The target is a chemotaxis signal transduction protein from Halobacteroidaceae.

Target sequence: MANTEQMIIFDIGNEKFGIRITRVHEIIRMKEITELPDTSEYFAGIINLRGDIISVIDLRRRFGVKSREDTDETRIIVVGFKGQDVGLIVDAVSEVLHIDPADIDDPPQSMVSIKNNYLIGIAKSEDDMINILDLDNLLESKEDIKIEK

Starting minibinder sequence: PKKKVENRFVALEDFSLEELEELAEELKGKKGTAQLLIAKDGELEAYEMSIEELVENLKKYYEASKKDINIYLHVKPEQ

Computed backbone of the complex, before any changes:
Amino acid sequence: MANTEQMIIFDIGNEKFGIRITRVHEIIRMKEITELPDTSEYFAGIINLRGDIISVIDLRRRFGVKSREDTDETRIIVVGFKGQDVGLIVDAVSEVLHIDPADIDDPPQSMVSIKNNYLIGIAKSEDDMINILDLDNLLESKEDIKIEK
Amino acid sequence: PKKKVENRFVALEDFSLEELEELAEELKGKKGTAQLLIAKDGELEAYEMSIEELVENLKKYYEASKKDINIYLHVKPEQ
């Protein structure tokens, strides 16, 4: 009990991902995204959230999943990073799980994959494998976040 | 079409009152758990409760969602 962490579980394609709930500020529905020229493939653009302009990254593109159309289940997960808010587009937010950090296995070290570069590890819950996202490593990539003055 | 609260989190603000009452009746008497995600002041908190407890308080949560409190619902019935 004291050692478990609450994880927000979300879907990208047929795969499940998790991040710590303490990293999430809110979950919102899709908003109109203002695209910017000459940005990375994964940068969806910016949105206005209650007067604040935040960058939005499309995780569906980031992890090499075939592009899917938005649905009424598509969400933007708003997380904090170095004093700024960043939005992450996902296909759905499915549940909250309590995961013991000791049950998070290292990702396969023999595999080379874009996904494996941004994982803390893999957790198993019932019949599902959950990719635990390394949010800080993902967001440290300056190619995905372009905030111009 | 019905909100799919058994498969994923659904925003309570997206319900009409009629849809909310239909959900409450559908869940009445079912066993299982429910989860709420509530966003307030830049923090997201998760709450877990029985389906019975959810049904007893569903209107209260719905009314809160109308006051700019971001609330998402997910339900896991047994069997």

Nothing here was tested in an assay; every structure and every effect on binding is a model's prediction.

It seems that Asn7Phe/Arg8Lys/Gly42Leu, when placed in the starting design, is very unfavorable to predicted binding. The variant has no reliable pose, so only the old contacts can be read. The binder's loop residue Arg8 formed a salt bridge with target Glu73, while its Asn7 grazed target Ser94 and its Gly42 grazed target Val24 and His25. Lysine is shorter than arginine, and the other edits add greasy bulk to loops, but their effects cannot be separated. The starting design remains the working design.

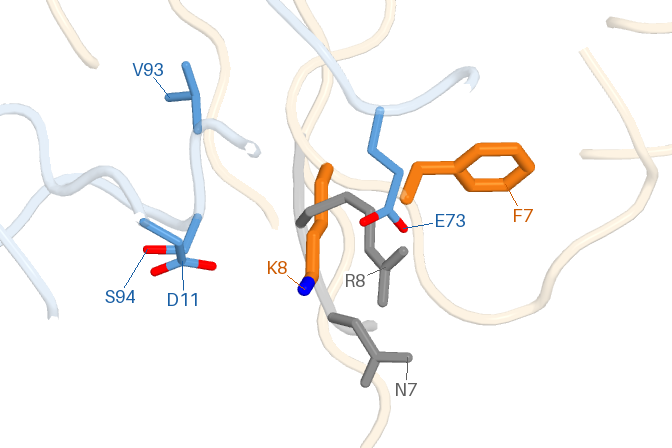
Arg8Lys and Asn7Phe near target Glu73, Val93 and Ser94, with old side chains gray, new ones orange and target residues blue. These views use one predicted model apiece and draw its polar contacts as dashes; the description keeps to bonds found in a majority of the models.

For Phe9Leu, the predicted consequence for complex formation is a loss. The binder's Phe9 sits in a loop, hydrogen bonding backbone to backbone with target Val93 and lying along the target strand from Val93 to Val96. Leucine keeps that bond and adds one to Ser94, but no longer packs against Val93 or Val96, and binder Leu37 loses target Ile8. New polar contacts elsewhere do not compensate, which suggests that the ring's broad surface matters. Phe9 stays.

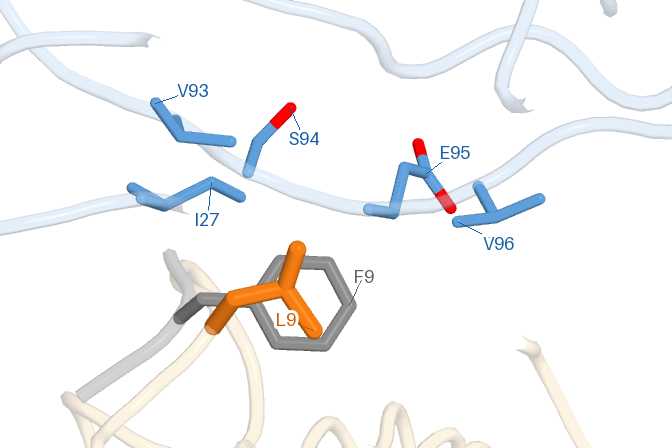
Phe9Leu beside target Ile27 and Val93 to Val96.

Tyr72His appears to improve predicted binding. On the binder's third strand, Tyr72 rested against target Ile27 and Arg75 and hydrogen bonded to the Ile27 backbone. Histidine keeps the packing but hydrogen bonds to Arg75 instead, and binder Arg8 gains contact with target Ala92. A smaller ring whose nitrogen can accept a hydrogen bond may be the better neighbor for an arginine. His72 enters the working design.

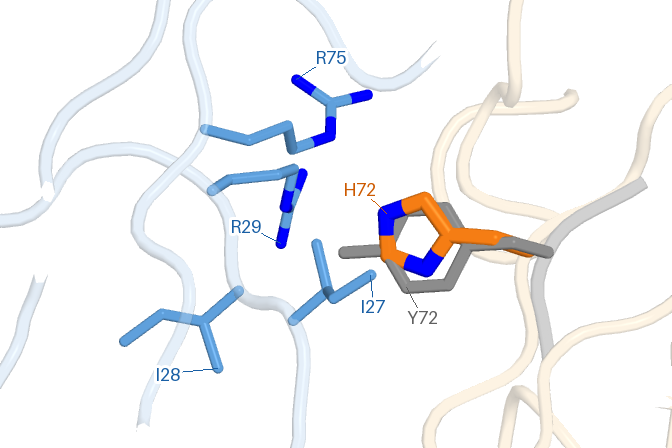
Tyr72His with target Ile27, Ile28, Arg29 and Arg75.

Placed in the working design, Gln35Lys/Leu44Ala/Lys60Glu seems very unfavorable to modelled binding. Leu44, on the binder's second strand, filled a hydrophobic patch made by target Ile8, Ile21, Val24 and Ile27; alanine reaches only Val24. On the first strand, Lys35 keeps glutamine's hydrogen bond to the target Val96 backbone and trades packing there for a salt bridge with target Glu95. Binder position 60, in a helix, makes no lasting contact either way. The emptied patch is the likeliest cause, though it is not isolated here. None of the edits is kept.

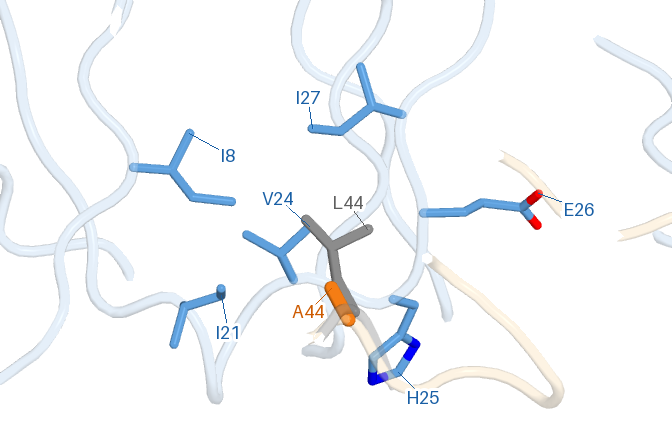
Leu44Ala facing target Ile8, Ile21, Val24 and Ile27.

Lys4Arg makes no real difference to predicted complex formation. Neither side chain holds a steady contact with the target from this binder loop, and the charge is unchanged. Binder Arg8 slips off target Ala92 at no evident cost. The working design keeps Lys4.

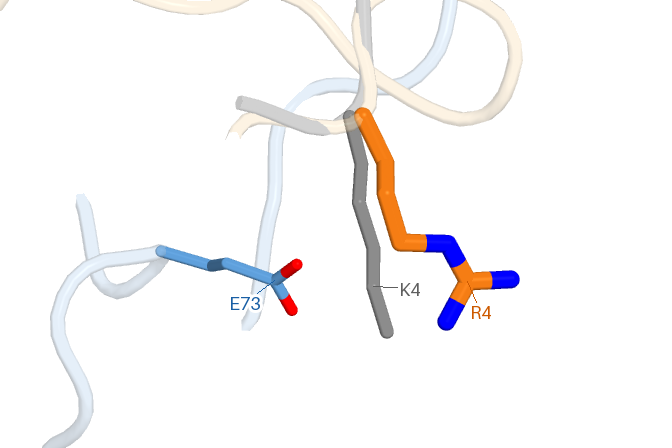
Lys4Arg near target Glu73.

Lys4Arg/His74Arg appears to impair modelled binding severely. His74, on the binder's third strand, hydrogen bonded to the backbone of target Ser94 and leaned on target Glu95, but the variant cannot be placed with confidence. Since Lys4Arg alone was neutral, suspicion falls on Arg74 or on the pairing. The contacts offer no explanation, as arginine would seem a natural partner for a glutamate. Both edits are dropped.

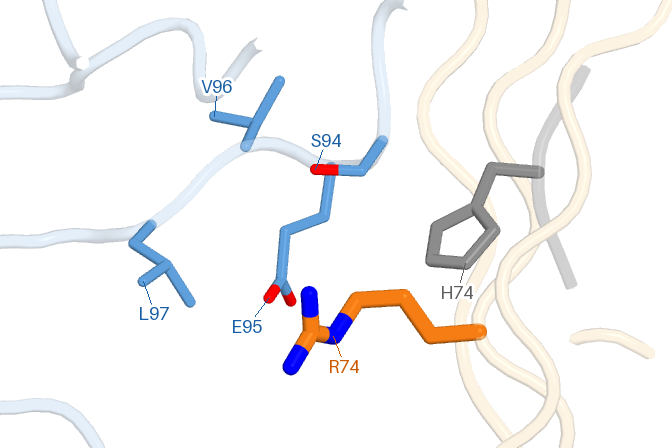
His74Arg laid onto the earlier design's pose, beside target Ser94 to Leu97.

It seems that Gln35Leu/Glu43Lys/His74Arg is inconsequential for predicted binding. Here binder Arg74 keeps the bond to the target Ser94 backbone and forms a salt bridge with target Glu95. Binder Leu35 has no side-chain amide and gives up the hydrogen bond and packing with target Val96, while Lys43, on the second strand, only brushes target Val24 and His25. A gain and a loss may be cancelling; at any rate, arginine can be accommodated at position 74. The working design is unchanged.

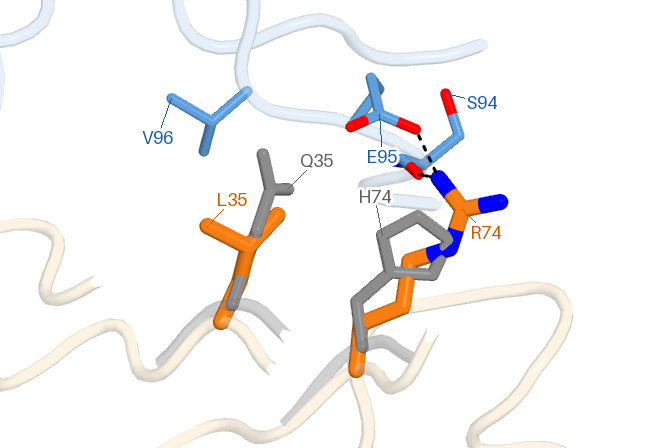
His74Arg and Gln35Leu with target Ser94, Glu95 and Val96.

With Lys4Arg/Asn7Glu/Glu45Lys, the computed effect on complex formation is a gain. All these binder positions lie at the rim of the interface. Arg4 now just reaches target Glu73, while positions 7 and 45 graze target Ser94 and Ile21 as they did before, and binder Arg8 loses target Ala92. Such faint contacts do not account for the improvement. Lys4Arg did nothing alone, so the other edits or the combination presumably matter. All three join the working design.

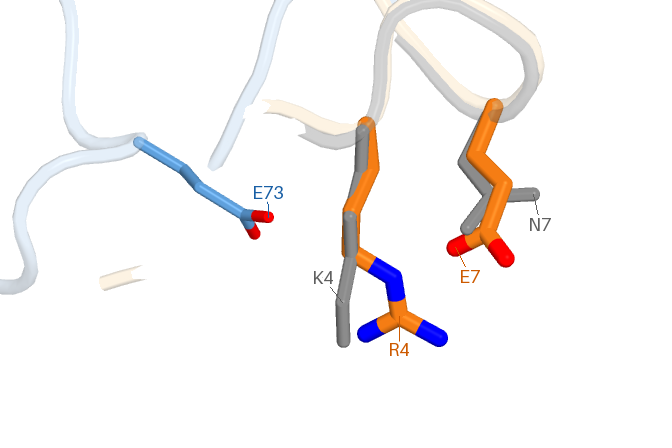
Asn7Glu and Lys4Arg, with target Glu73.

His72Tyr appears to weaken predicted binding. The restored tyrosine regains the hydrogen bond to the target Ile27 backbone but gives up the one to target Arg75, and binder Asp14 stops packing against target Arg29. Both rings cover the same target residues, so the preference for histidine, now seen in both directions, plausibly reflects its size and hydrogen-bonding partner. His72 stays.

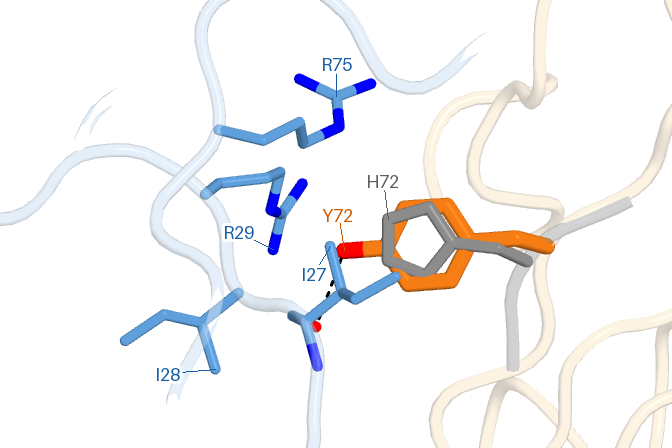
His72Tyr with target Ile27, Ile28, Arg29 and Arg75.

In the working design, Phe9Ile seems unfavorable to predicted binding. Isoleucine keeps the backbone bond and packing with target Val93 and picks up target Ile27, but leaves Ser94, Glu95 and Val96 uncovered. As with leucine here, binder Leu37 loses target Ile8. Hydrophobicity alone is evidently not enough: the ring probably both spans the target strand and supports the packing nearby. Phe9 is retained.

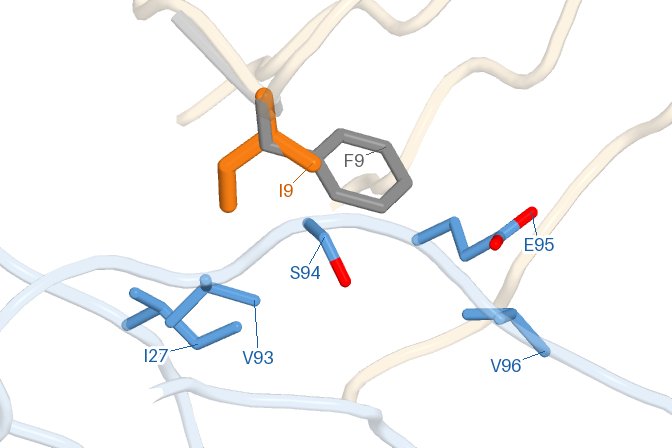
Phe9Ile beside target Ile27 and Val93 to Val96.

The modelled consequence of Leu44Glu for complex formation is a large loss. The binder's Leu44 nestled among target Ile8, Ile21, Val24 and Ile27, also touching target Glu26 and hydrogen bonding backbone to backbone with Val24. With glutamate, no dependable pose emerges. Burying a carboxylate among nonpolar side chains strips away its water and offers nothing in return. Because this edit comes alone, it points directly to the importance of Leu44, which stays.

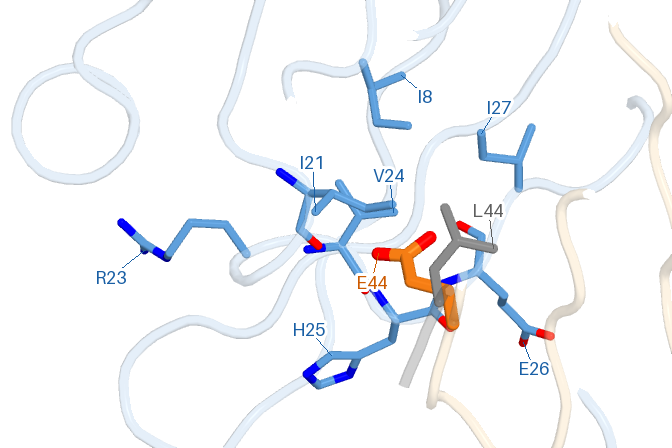
Leu44Glu laid onto the earlier design's pose, among target Ile8, Ile21, Val24, Glu26 and Ile27.

Glu26Lys/His74Arg appears to improve computed binding. The binder's residue 26 lies in its first helix and has no steady target contact before or after. Binder Arg74 keeps the hydrogen bond to the target Ser94 backbone but does not bridge to Glu95. The new contacts arise elsewhere: binder Arg4 forms a salt bridge with target Glu73, Arg8 regains target Ala92, and Lys76 packs against target Glu95. Added positive charge may suit this acidic surface, but neither edit can claim the credit alone. Both are carried forward, so the Arg4 and Arg74 pairing that fared badly earlier now sits in the working design, a reminder that context matters.

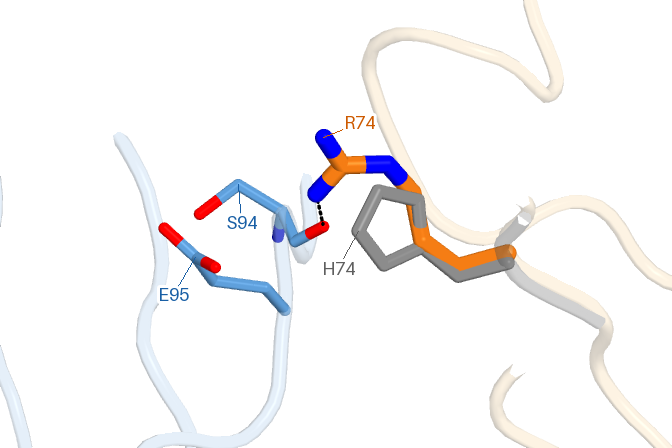
His74Arg beside target Ser94 and Glu95.

It seems that Arg8Tyr/Phe9Leu/Lys45Glu is strongly unfavorable to predicted binding. Binder Tyr8 lies against target Glu73, Ala92 and Ser94 but, being uncharged, cannot keep the salt bridge with Glu73. Leu9 again falls short of target Val96, and Glu45 loses the light touch on target Ile21. Binder Leu44 also lets go of target Ile8, and a new salt bridge from Arg74 to target Glu95 does not rescue the design. Phe9Leu was harmful alone, and the lost charge pairing may add to the damage. The edits are discarded.

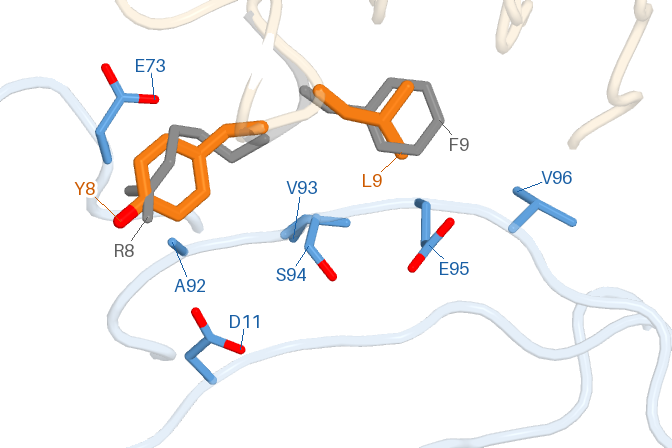
Phe9Leu and Arg8Tyr with target Glu73 and Ala92 to Val96.

Leu44Lys/His72Tyr brings a large predicted loss in complex formation, and the binder no longer settles into a trustworthy pose. Tyrosine removes the histidine that hydrogen bonded to target Arg75, although on its own that edit left the complex intact. Lysine puts a charge where leucine met target Ile8, Ile21, Val24 and Ile27. Taken with the glutamate result, this suggests that the patch tolerates neither sign of charge. Neither edit is kept.

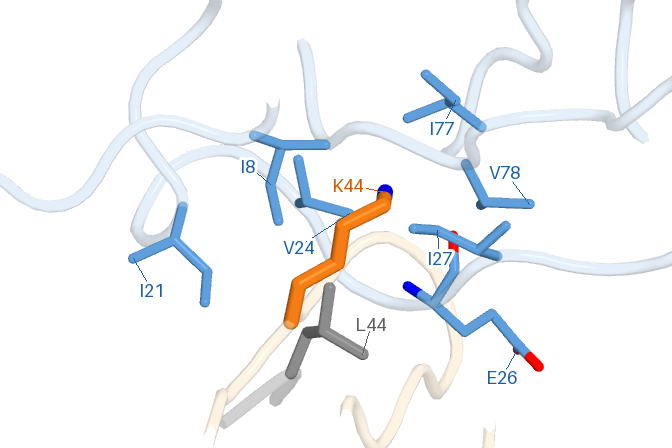
Leu44Lys laid onto the earlier design's pose, among target Ile8, Ile21, Val24 and Ile27.

Arg4Val/Arg8Tyr appears to impair predicted binding greatly. Both binder arginines formed salt bridges with target Glu73. Valine and tyrosine still touch that residue, and Tyr8 even extends to target Ser94, but the charge pairing is gone; binder Lys76 also stops packing against target Glu95. The likely lesson is that covering a glutamate is a poor substitute for balancing its charge. The arginines stay.

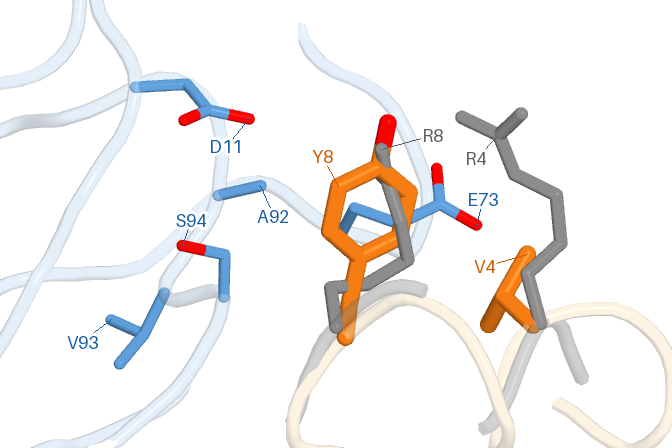
Arg8Tyr and Arg4Val with target Glu73, Ala92 and Ser94.

Set into the working design, Leu44Ala/Lys76Glu seems highly unfavorable to modelled binding, and the resulting pose is too uncertain to read. Alanine is too short to fill the target patch that leucine occupied. Lys76, on the binder's third strand, formed a salt bridge with target Glu95, so glutamate would set like charges side by side. Either could contribute, and both are dropped.

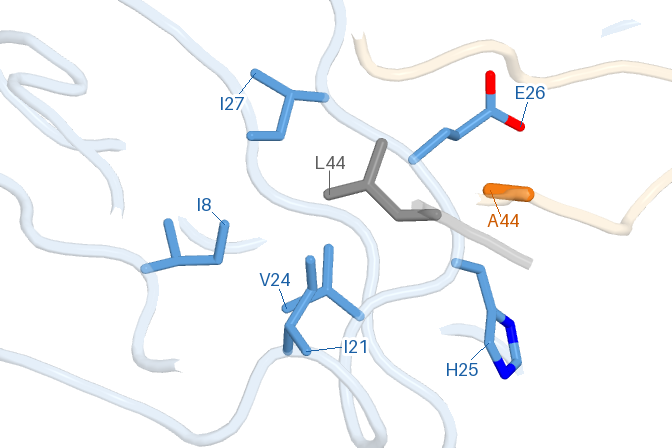
Leu44Ala laid onto the earlier design's pose, facing target Ile8, Ile21, Val24 and Ile27.

For Arg4Tyr/His72Lys/Arg74Lys, the expected effect on complex formation is a large loss. Binder Tyr4 touches target Glu73 without a salt bridge. Lys72 hydrogen bonds to the target Ile27 backbone but abandons target Arg75, perhaps repelled by it. Binder Glu13 loses its salt bridge with target Arg29, and neither it nor Asp14 packs there any longer. Binder Lys74 does gain a salt bridge with target Glu95, but the scattered losses apparently outweigh it. The working design stands.

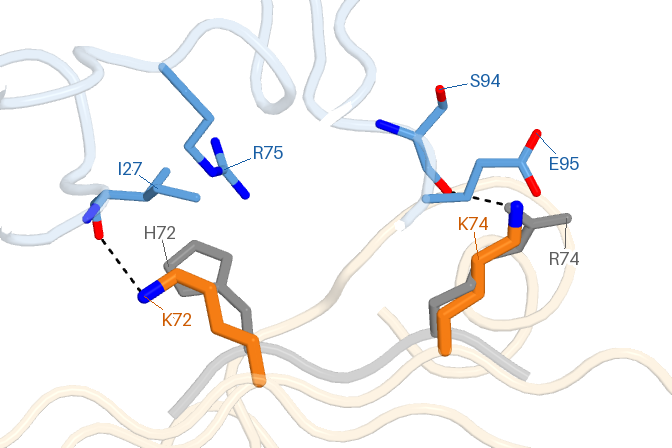
Arg74Lys and His72Lys with target Ile27, Arg75, Ser94 and Glu95.

Lys76His appears to have no appreciable effect on predicted binding. The binder's histidine still packs against target Glu95 but forms no salt bridge. This bridge therefore seems dispensable, perhaps because an exposed ion pair gains little over contact with water. Lys76 is retained.

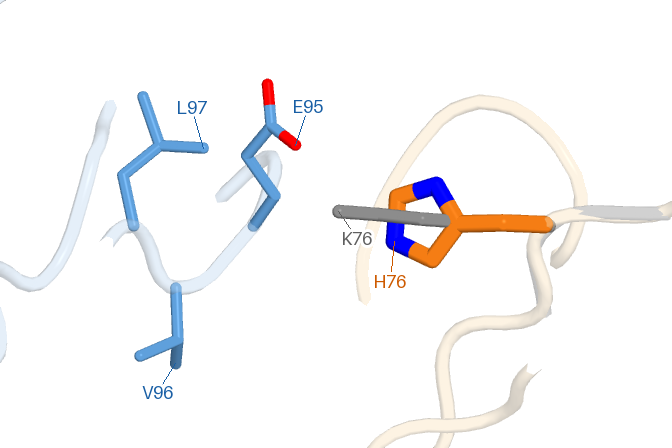
Lys76His beside target Glu95, Val96 and Leu97.

The best design overall carries Lys4Arg/Asn7Glu/Glu26Lys/Glu45Lys/Tyr72His/His74Arg. It is predicted to bind far better than the starting design, and its interface is modelled with confidence.

Final sequence: PKKRVEERFVALEDFSLEELEELAEKLKGKKGTAQLLIAKDGELKAYEMSIEELVENLKKYYEASKKDINIHLRVKPEQ

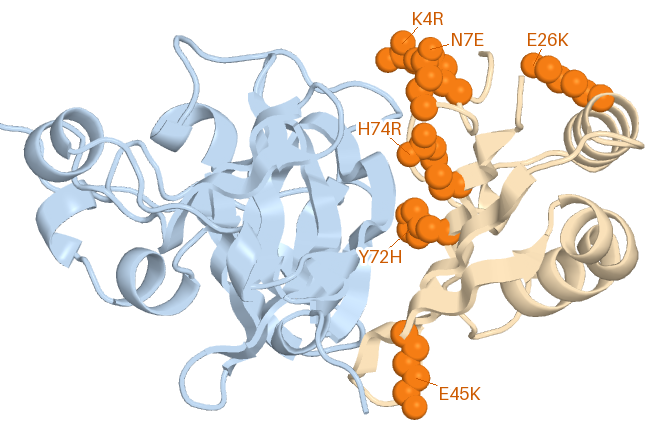
The whole final complex, with the target pale blue, the binder pale orange and the side chains that differ from the start as orange spheres.

The predictions favor a binder anchored by hydrophobic side chains of the right shape: leucine at position 44, filling the patch of target Ile8, Ile21, Val24 and Ile27, and phenylalanine at position 9, spanning target Val93 to Val96. Both also hydrogen bond to the target through their backbones. At position 72, histidine is preferred to tyrosine, packing against target Ile27 while hydrogen bonding to Arg75.

Around these anchors, the predictions favor complementary charge, with arginines at binder positions 4 and 8 facing target Glu73. Binder Glu13 and Asp14 pair with target Arg29, though they were never varied. The side facing target Ser94 and Glu95 is more forgiving: lysine or histidine serves at binder position 76, while arginine at 74 depends on its context. The things to avoid are a small or charged residue at 44, a smaller aliphatic side chain at 9, and the loss of positive charge opposite target Glu73. Designs that gave up an anchor were predicted to bind worse even when they gained a salt bridge at the rim.